User: What surface does my antibody Fv cover on Prp, the ribosomal processing cysteine protease from Eubacteriales?

Target: MIQITIYKKPDNQYKGFQVIGHADSVEEGADLVCCSVSVLTINLVNSLDTFTDDEFEVTEQEELGLVQVTFKNPLSDKALLLMDSFDLGVHSIEEQYDIWLKVITREV

Starting Fv: VH: QVQLVQSGAEVKKPGSSVKVSCKASGGTFDDYSAHWVRQAPGQGLEYLGYIVPFNDFTNYNEKFKGRVTITADKSTSTAYMELSSLRSEDTAVYYCARNAPTKAYDKFAYWGQGTMVTVSS VL: DVVMTQSPLSLPVTLGQPASISCRSSQSLDSRLGLKSLYWFQQRPGQSPRRLIYKNSNRDSGVPDRFSGSGSGTDFTLKISRVEAEDVGVYYCMQSRYAPYTFGQGTKLEIK

Here is the predicted structure of the unmutated complex.
């Protein structure tokens, strides 16, 4: 199972996110979810880096299926839009493939 | 400017534990990862693990098999590394390092002065 | 663990001449995210390591432009276009794509 945790501050600003795990199956639904989450995550990190001046850290571990992002400051308008788009996309995947993907929002 | 100041040198007996501290100043400690690295006398660098302070996510080098624990105290801007069941081969200089507050993937930008840990009977 | 192999391990160089240090990883460091995970550090005698190059080829602040990093996949190079006396020390590459992060053995640069 893939777990995505979206971290927010008490004022509802994004602090970061964590994508961790694998869709452990040979079933076609597992491959679709893995690919879809990977594309959304890759695009988000690259878009933040390319189109914004926001400061953030990426922590990655191939063995865990881990990509974790930590934002330093409140997001710029561009970064906020990219994060809202990511949030929308991963919830849309979860709606149809919830045996492979769990999306959690946590306050930090 | 970020400065990392580590606790002083320690002499330990085999089988005991050591806890090294690393205090950050001049920047925001609780934003980005803290790393621990060691260097045995005359040897290269060996990675121990990291902590991400905002959610306390940790990862450790499996070679230490649960002997290493890395923690952070945001209220004091201090990261800690504890190594238990010490052996003579754990004699080394222990460094903390921290990522820079810039664009993604900017790792190990700042280094502490090092802490010598000597394990001898 | 990903093995980082540096060559040479000892590098005597004449002042003013170029130097080149190779680093090879046992697995590709290319990431589908485009993450660049190869770093170079300098450790002068009796000092802490200092970052020279991050993300394969970016020079750190205060690092002279005679230092350059290049490479991708499994093969990486640190070049010094003109060695100065202050460049004496041990140079390490490091990868940050796979846990645990691993360093090369070090290359000791000395002035002939």
């Amino acid at each position: 199972m893939i777990q995505i945790t979206i971290y927010k501050k008490p004022d509802n600003q994004y602090k970061g996110f964590q994508v961790i795990g694998h869709a452990d199956s040979v079933e076609e639904g597992a491959d679709l979810v893995c690919c879809s989450v990977s594309v959304l995550t890759i695009n988000l990190v690259n878009s933040l880096d390319t189109f914004t001046d926001d400061e953030f850290e990426v922590t990655e571990q191939e063995e865990l299926g881990l990509v974790q992002v930590t934002f330093k400051n409140p997001l710029s308008d561009k970064a906020l839009l990219l994060m809202d788009s990511f949030d929308l996309g991963v919830h849309s995947i979860e709606e149809q493939y919830d045996i492979w993907l769990k999306v959690i929002t946590r306050e930090v | 400017q970020v400065q990392l100041v580590q606790s002083g040198a320690e002499v330990k007996k085999p089988g005991s534990s050591v806890k090294v501290s690393c205090k950050a100043s001049g920047g925001t400690f609780d934003d980005y990862s803290a790393h621990w690295v060691r260097q045995a006398p005359g040897q290269g660098l060996e990675y121990l693990g990291y902590i991400v302070p905002f959610n306390d996510f940790t990862n450790y080098n499996e070679k230490f098999k649960g002997r290493v624990t890395i923690t952070a105290d945001k209220s004091t801007s201090t990261a800690y590394m504890e190594l238990s069941s010490l052996r003579s081969e754990d004699t080394a200089v222990y460094y903390c390092a921290r990522n820079a507050p810039t664009k993604a993937y900017d790792k190990f930008a700042y280094w502490g002065q090092g802490t010598m840990v000597t394990v001898s009977s | 663990d990903v093995v980082m192999t540096q060559s040479p391990l000892s590098l005597p160089v004449t002042l003013g001449q170029p130097a080149s240090i190779s680093c090879r990883s046992s697995q590709s460091l290319d990431s589908r995210l485009g993450l660049k995970s190869l770093y170079w550090f300098q450790q002068r005698p009796g000092q802490s390591p200092r970052r020279l190059i991050y993300k394969n080829s970016n020079r750190d602040s205060g690092v002279p432009d005679r230092f350059s990093g290049s490479g991708s996949g499994t093969d990486f190079t640190l070049k010094i276009s003109r060695v100065e006396a202050e460049d004496v020390g041990v140079y390490y590459c490091m990868q940050s794509r796979y846990a645990p992060y691993t360093f090369g053995q070090g290359t000791k640069l000395e002035i002939k």

Model: It covers the strand from Phe56 to Gln61, the neighbouring sheet and nearby helices. Every structure and effect described here is a model's prediction, untested by experiment. Binder residues carry HC (heavy chain) or LC (light chain), while unlabelled residues are the target's; numbering is sequential along each chain. Each variant builds on the best design so far, the template.

User: What does HC Asn55→Gln/HC Thr102→His/LC Ser31→Arg do?

Model: Originally, HC Asn55 hydrogen-bonds to Tyr7 and Gln68, HC Thr102 pairs backbones with Phe56, and LC Ser31 grazes Glu60. Computed binding goes down. The arginine gains salt bridges to Glu60 and Glu62, but lost bonds to the Phe56 backbone may outweigh them.

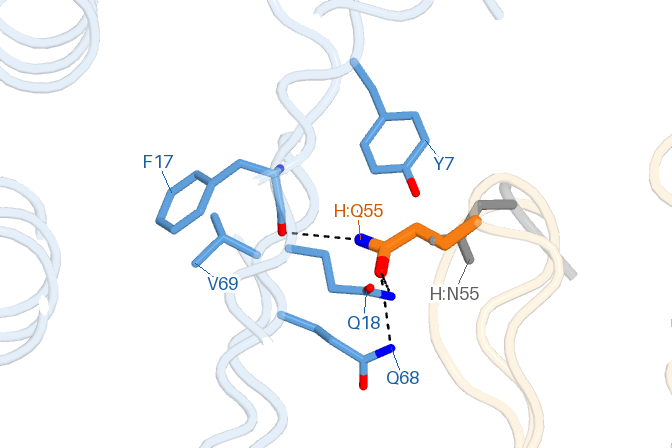
HC Asn55→Gln near Tyr7, Gln18 and Gln68, with the old side chain gray, the new orange and target residues blue. Only one of the repeated predictions is pictured each time, with dashes for its possible hydrogen bonds; the discussion ignores those that don't recur across predictions.

User: And HC Ser33→Lys/LC Leu33→Trp/LC Arg97→Thr?

Model: The serine hydrogen-bonds to Glu57, the leucine rests against Ile42 and Val67, and the arginine salt-bridges Glu62. This variant is expected to reduce affinity. Tryptophan covers more helix, perhaps too little compensation for losing side-chain bonds to both glutamates.

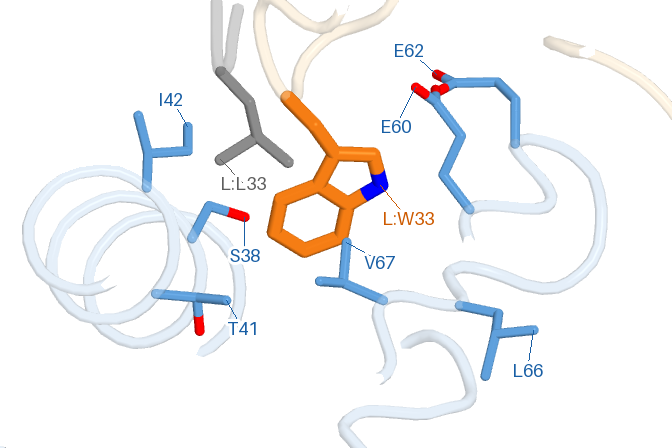
LC Leu33→Trp beside Ser38, Ile42 and Val67.

User: What about HC Asp31→Phe/LC Ser31→Ile/LC Ala99→Glu?

Model: The aspartate salt-bridges Lys15, the serine skims Glu60, and the alanine contacts Gln61. Computed binding goes down sharply. Charge is a plausible cause: the Lys15 bridge disappears, and the new glutamate sits near Glu63.

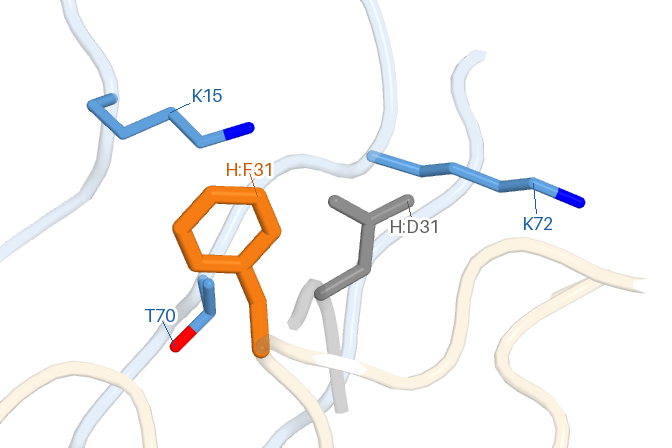
HC Asp31→Phe beside Lys15 and Lys72.

User: HC Tyr32→Ile/HC Val52→Asn/HC Pro101→Asn?

Model: The tyrosine contacts Phe56, Glu57 and Lys72, the valine brushes the sheet, and the proline meets Lys72. Reduced affinity is expected. The asparagines bond to Thr70 and Lys72, but bonds to Phe56 and Gln61 vanish, possibly costing more.

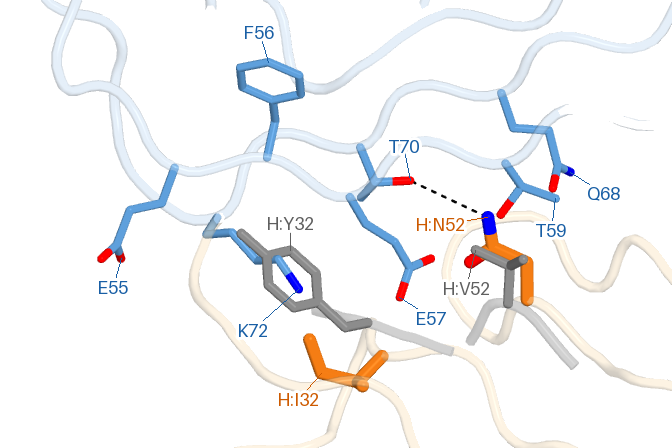
HC Tyr32→Ile/HC Val52→Asn near Phe56, Thr70 and Lys72.

User: How does HC Val52→Trp/HC Ala104→Gly fare?

Model: The valine lies loosely over the sheet, and the alanine pairs backbones with Phe56. Here computed binding goes down. Tryptophan adds packing from Glu57 across to Thr70, while glycine loses the pairing; these contacts leave the cause unclear.

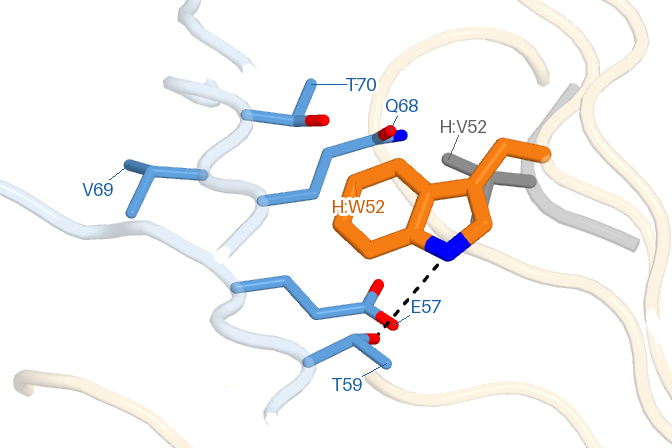
HC Val52→Trp over Glu57, Thr59 and Thr70.

User: And HC Tyr50→Val/HC Phe54→Asp/HC Lys103→Ile?

Model: The tyrosine touches Thr59 and Gln61, the phenylalanine covers Tyr7, Lys15 and Thr70, and the lysine bonds to the Asp49 and Thr52 backbones. These mutations are expected to reduce affinity greatly. The variant cannot be placed reliably, perhaps because several anchors go at once.

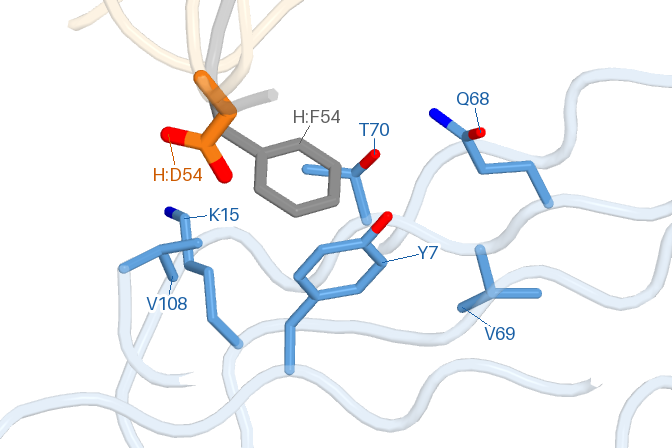
HC Phe54→Asp, overlaid on the template's pose, near Tyr7, Lys15 and Thr70.

User: What happens with HC Tyr32→His/HC Thr102→Trp/LC Arg97→Lys?

Model: Both original HC residues bond to the Phe56 backbone, and the arginine pairs with Glu62. Computed binding is about level, so the template stays. Tryptophan meets Glu55 and lysine pairs backbones with Glu62, possibly offsetting the lost bonds.

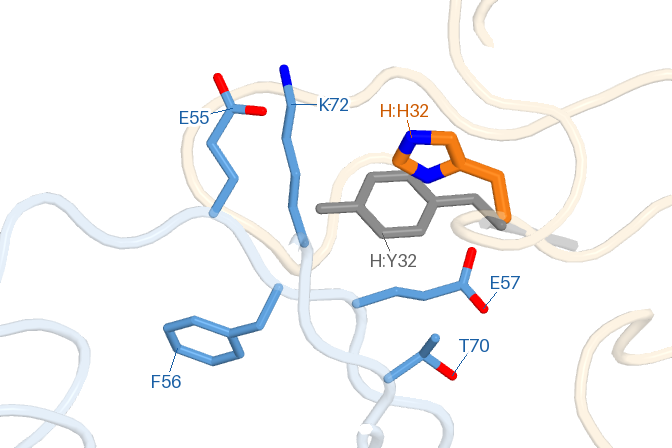
HC Tyr32→His beside Phe56, Glu57 and Lys72.

User: HC Ala104→Gly/HC Tyr105→Asn/LC Ala99→Ser?

Model: HC Ala104 holds Phe56, HC Tyr105 lies against Val45 and Val58, and LC Ala99 meets Gln61. Computed binding goes up, making this the template. The serine's backbone bonds to Glu63, and HC Lys103 gains a salt bridge to Asp53. The smaller HC residues touch little but may let the loops settle. The same glycine appears in a losing variant, so it earns no separate credit.

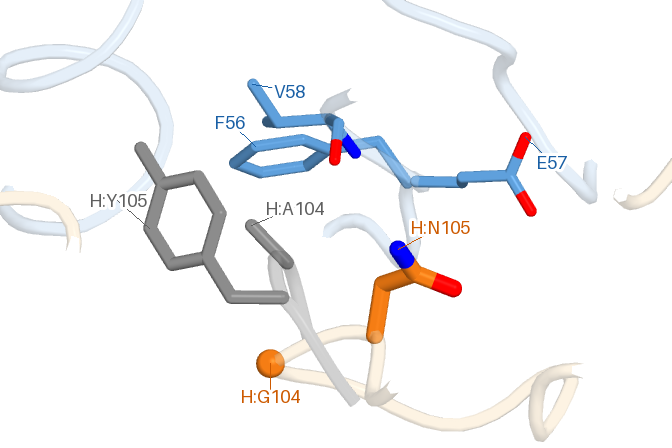
HC Ala104→Gly/HC Tyr105→Asn near Phe56 and Val58, with the old binder overlaid on the new pose.

User: What about LC Gly34→Leu/LC Arg97→Phe?

Model: The glycine has no stable contact, while the arginine holds Glu62 by charge and backbone. The pair is expected to enhance affinity and is carried forward. Leucine contacts Asn46, adding a backbone hydrogen bond; phenylalanine lies against Glu60 and Glu62, keeping the backbone pairing. Broader helix coverage by LC residues 32–34 may help.

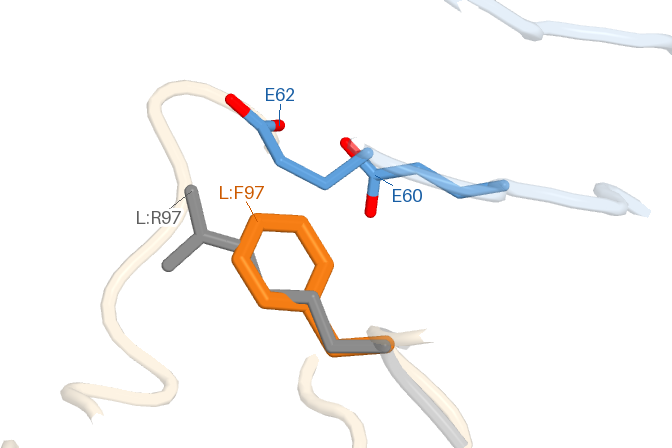
LC Arg97→Phe beside Glu60 and Glu62.

User: And HC Thr102→Ser/LC Leu35→Met/LC Ser99→Ile?

Model: The threonine now only grazes Glu55 and Phe56, the leucine contacts Val58, and LC Ser99 bonds to Gln61 and Glu63. Computed binding goes down. Although HC Ser102 pairs with Phe56 and methionine packs more widely, isoleucine loses its predecessor's hydrogen bonds, a likely cost.

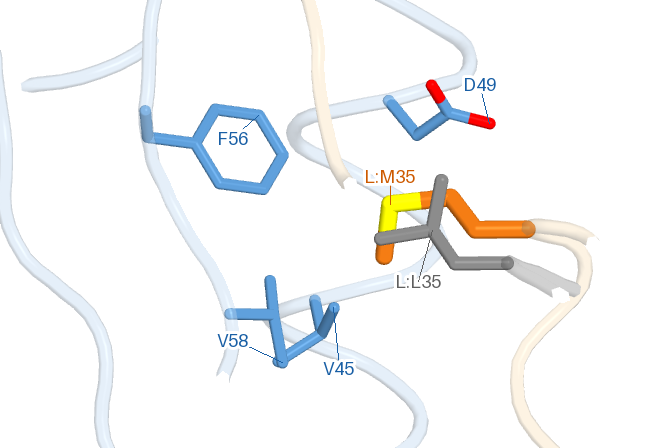
LC Leu35→Met near Asp49, Phe56 and Val58.

User: HC Asn55→Pro/LC Ser31→Asn/LC Leu34→Asp?

Model: HC Asn55 bonds to Tyr7 and Gln68, LC Ser31 to Glu60, and LC Leu34 to Asn46. Greatly reduced affinity is expected. Proline retains packing, but all those hydrogen bonds disappear and aspartate finds no lasting partner, which probably explains the drop.

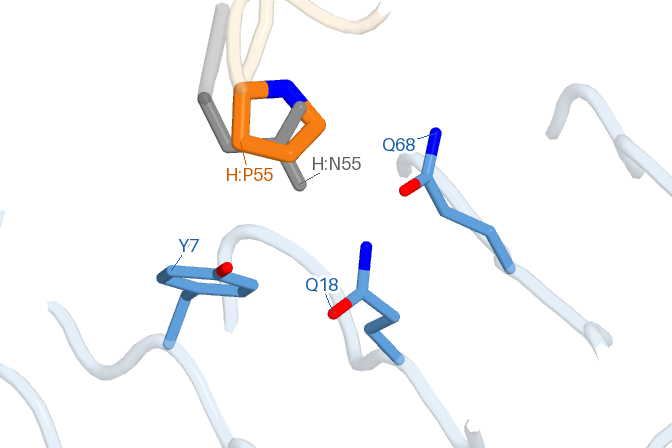
HC Asn55→Pro beside Tyr7 and Gln68.

User: How about HC Lys107→Ile/LC Leu35→His?

Model: Both original residues contact Val58, the lysine by bonding to its backbone. Computed binding hardly moves, and the template stands. Histidine's packing against Phe56 and Val58 may balance the lost bond.

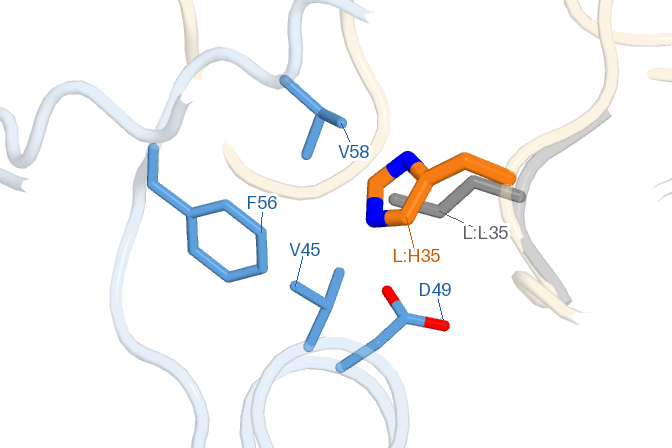
LC Leu35→His near Phe56 and Val58.

User: What does HC Thr102→Gly/LC Tyr98→His/LC Tyr101→Phe do?

Model: The threonine skims Glu55 and Phe56, LC Tyr98 rests on Glu62 and Glu63, and LC Tyr101 brushes Thr59 and Gln61. Computed binding goes up, and the template takes all three. Glycine pairs backbones with Phe56, histidine bonds to Glu63, and phenylalanine packs against Gln61. Any of these could contribute.

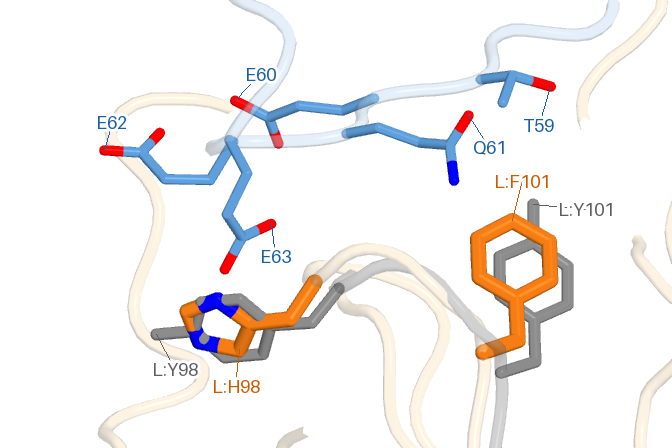
LC Tyr98→His/LC Tyr101→Phe around Gln61, Glu62 and Glu63.

User: And HC Tyr32→Arg/HC Ser33→Phe/LC Ser96→Val?

Model: HC Ser33 hydrogen-bonds to Glu57, the tyrosine grazes Glu57 and Lys72, and LC Ser96 skims Glu60. This is expected to reduce affinity substantially. Arginine and phenylalanine both press against Glu57, which loses its serine hydroxyl partner, plausibly an expensive trade.

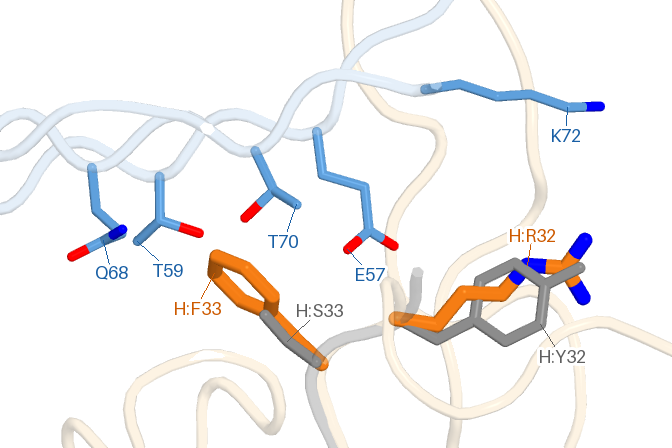
HC Tyr32→Arg/HC Ser33→Phe near Glu57 and Thr59.

User: HC Asn99→Asp/LC Arg32→Pro/LC Ser37→Tyr?

Model: The asparagine bonds to Glu57, the arginine contacts Ser38, Ile42 and Asn46, and the serine has no consistent partner. Computed binding goes down steeply. Tyrosine bonds to Glu60, but proline loses the Ser38 bond and aspartate probably repels Glu57.

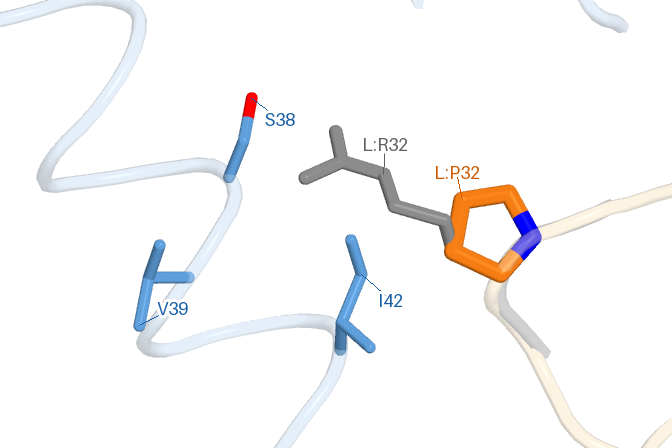
LC Arg32→Pro beside Ser38 and Ile42.

User: Which design comes out best, and what does this target want?

Model: The best carries HC Thr102→Gly/HC Ala104→Gly/HC Tyr105→Asn with LC Gly34→Leu/LC Arg97→Phe/LC Tyr98→His/LC Ala99→Ser/LC Tyr101→Phe. Its computed binding is far above the start's, with a confidently modelled interface.

Sequence: VH: QVQLVQSGAEVKKPGSSVKVSCKASGGTFDDYSAHWVRQAPGQGLEYLGYIVPFNDFTNYNEKFKGRVTITADKSTSTAYMELSSLRSEDTAVYYCARNAPGKGNDKFAYWGQGTMVTVSS VL: DVVMTQSPLSLPVTLGQPASISCRSSQSLDSRLLLKSLYWFQQRPGQSPRRLIYKNSNRDSGVPDRFSGSGSGTDFTLKISRVEAEDVGVYYCMQSFHSPFTFGQGTKLEIK

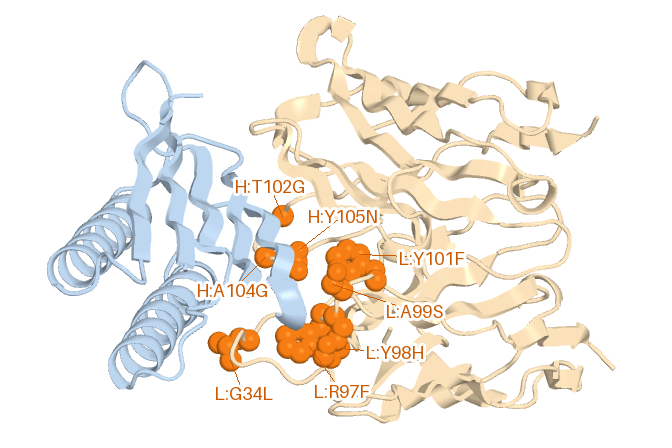
The final complex, target pale blue and binder pale orange, with mutated side chains as orange spheres.

The predictions favor hydrogen bonds along the target's acidic strand: neutral, polar HC Ser33 and HC Asn99 at Glu57, LC Ser31 at Glu60, and LC Ser99 and LC His98 at Gln61 and Glu63. Small HC Gly102 and HC Asn105 reach the strand's backbone, while HC Asp31 and HC Lys103 complement the charges of Lys15 and Asp53.

They also favor aromatics at HC 50, 54 and 57 over the sheet, with HC Asn55 bonding among them, phenylalanines at LC 97 and 101, and leucines at LC 33 and 34 against the helix. They disfavor acids near Glu57 or Glu63, bulk at HC 33, and exchanging the serines' hydrogen bonds for packing. Because every variant combines mutations, these individual preferences remain inferences.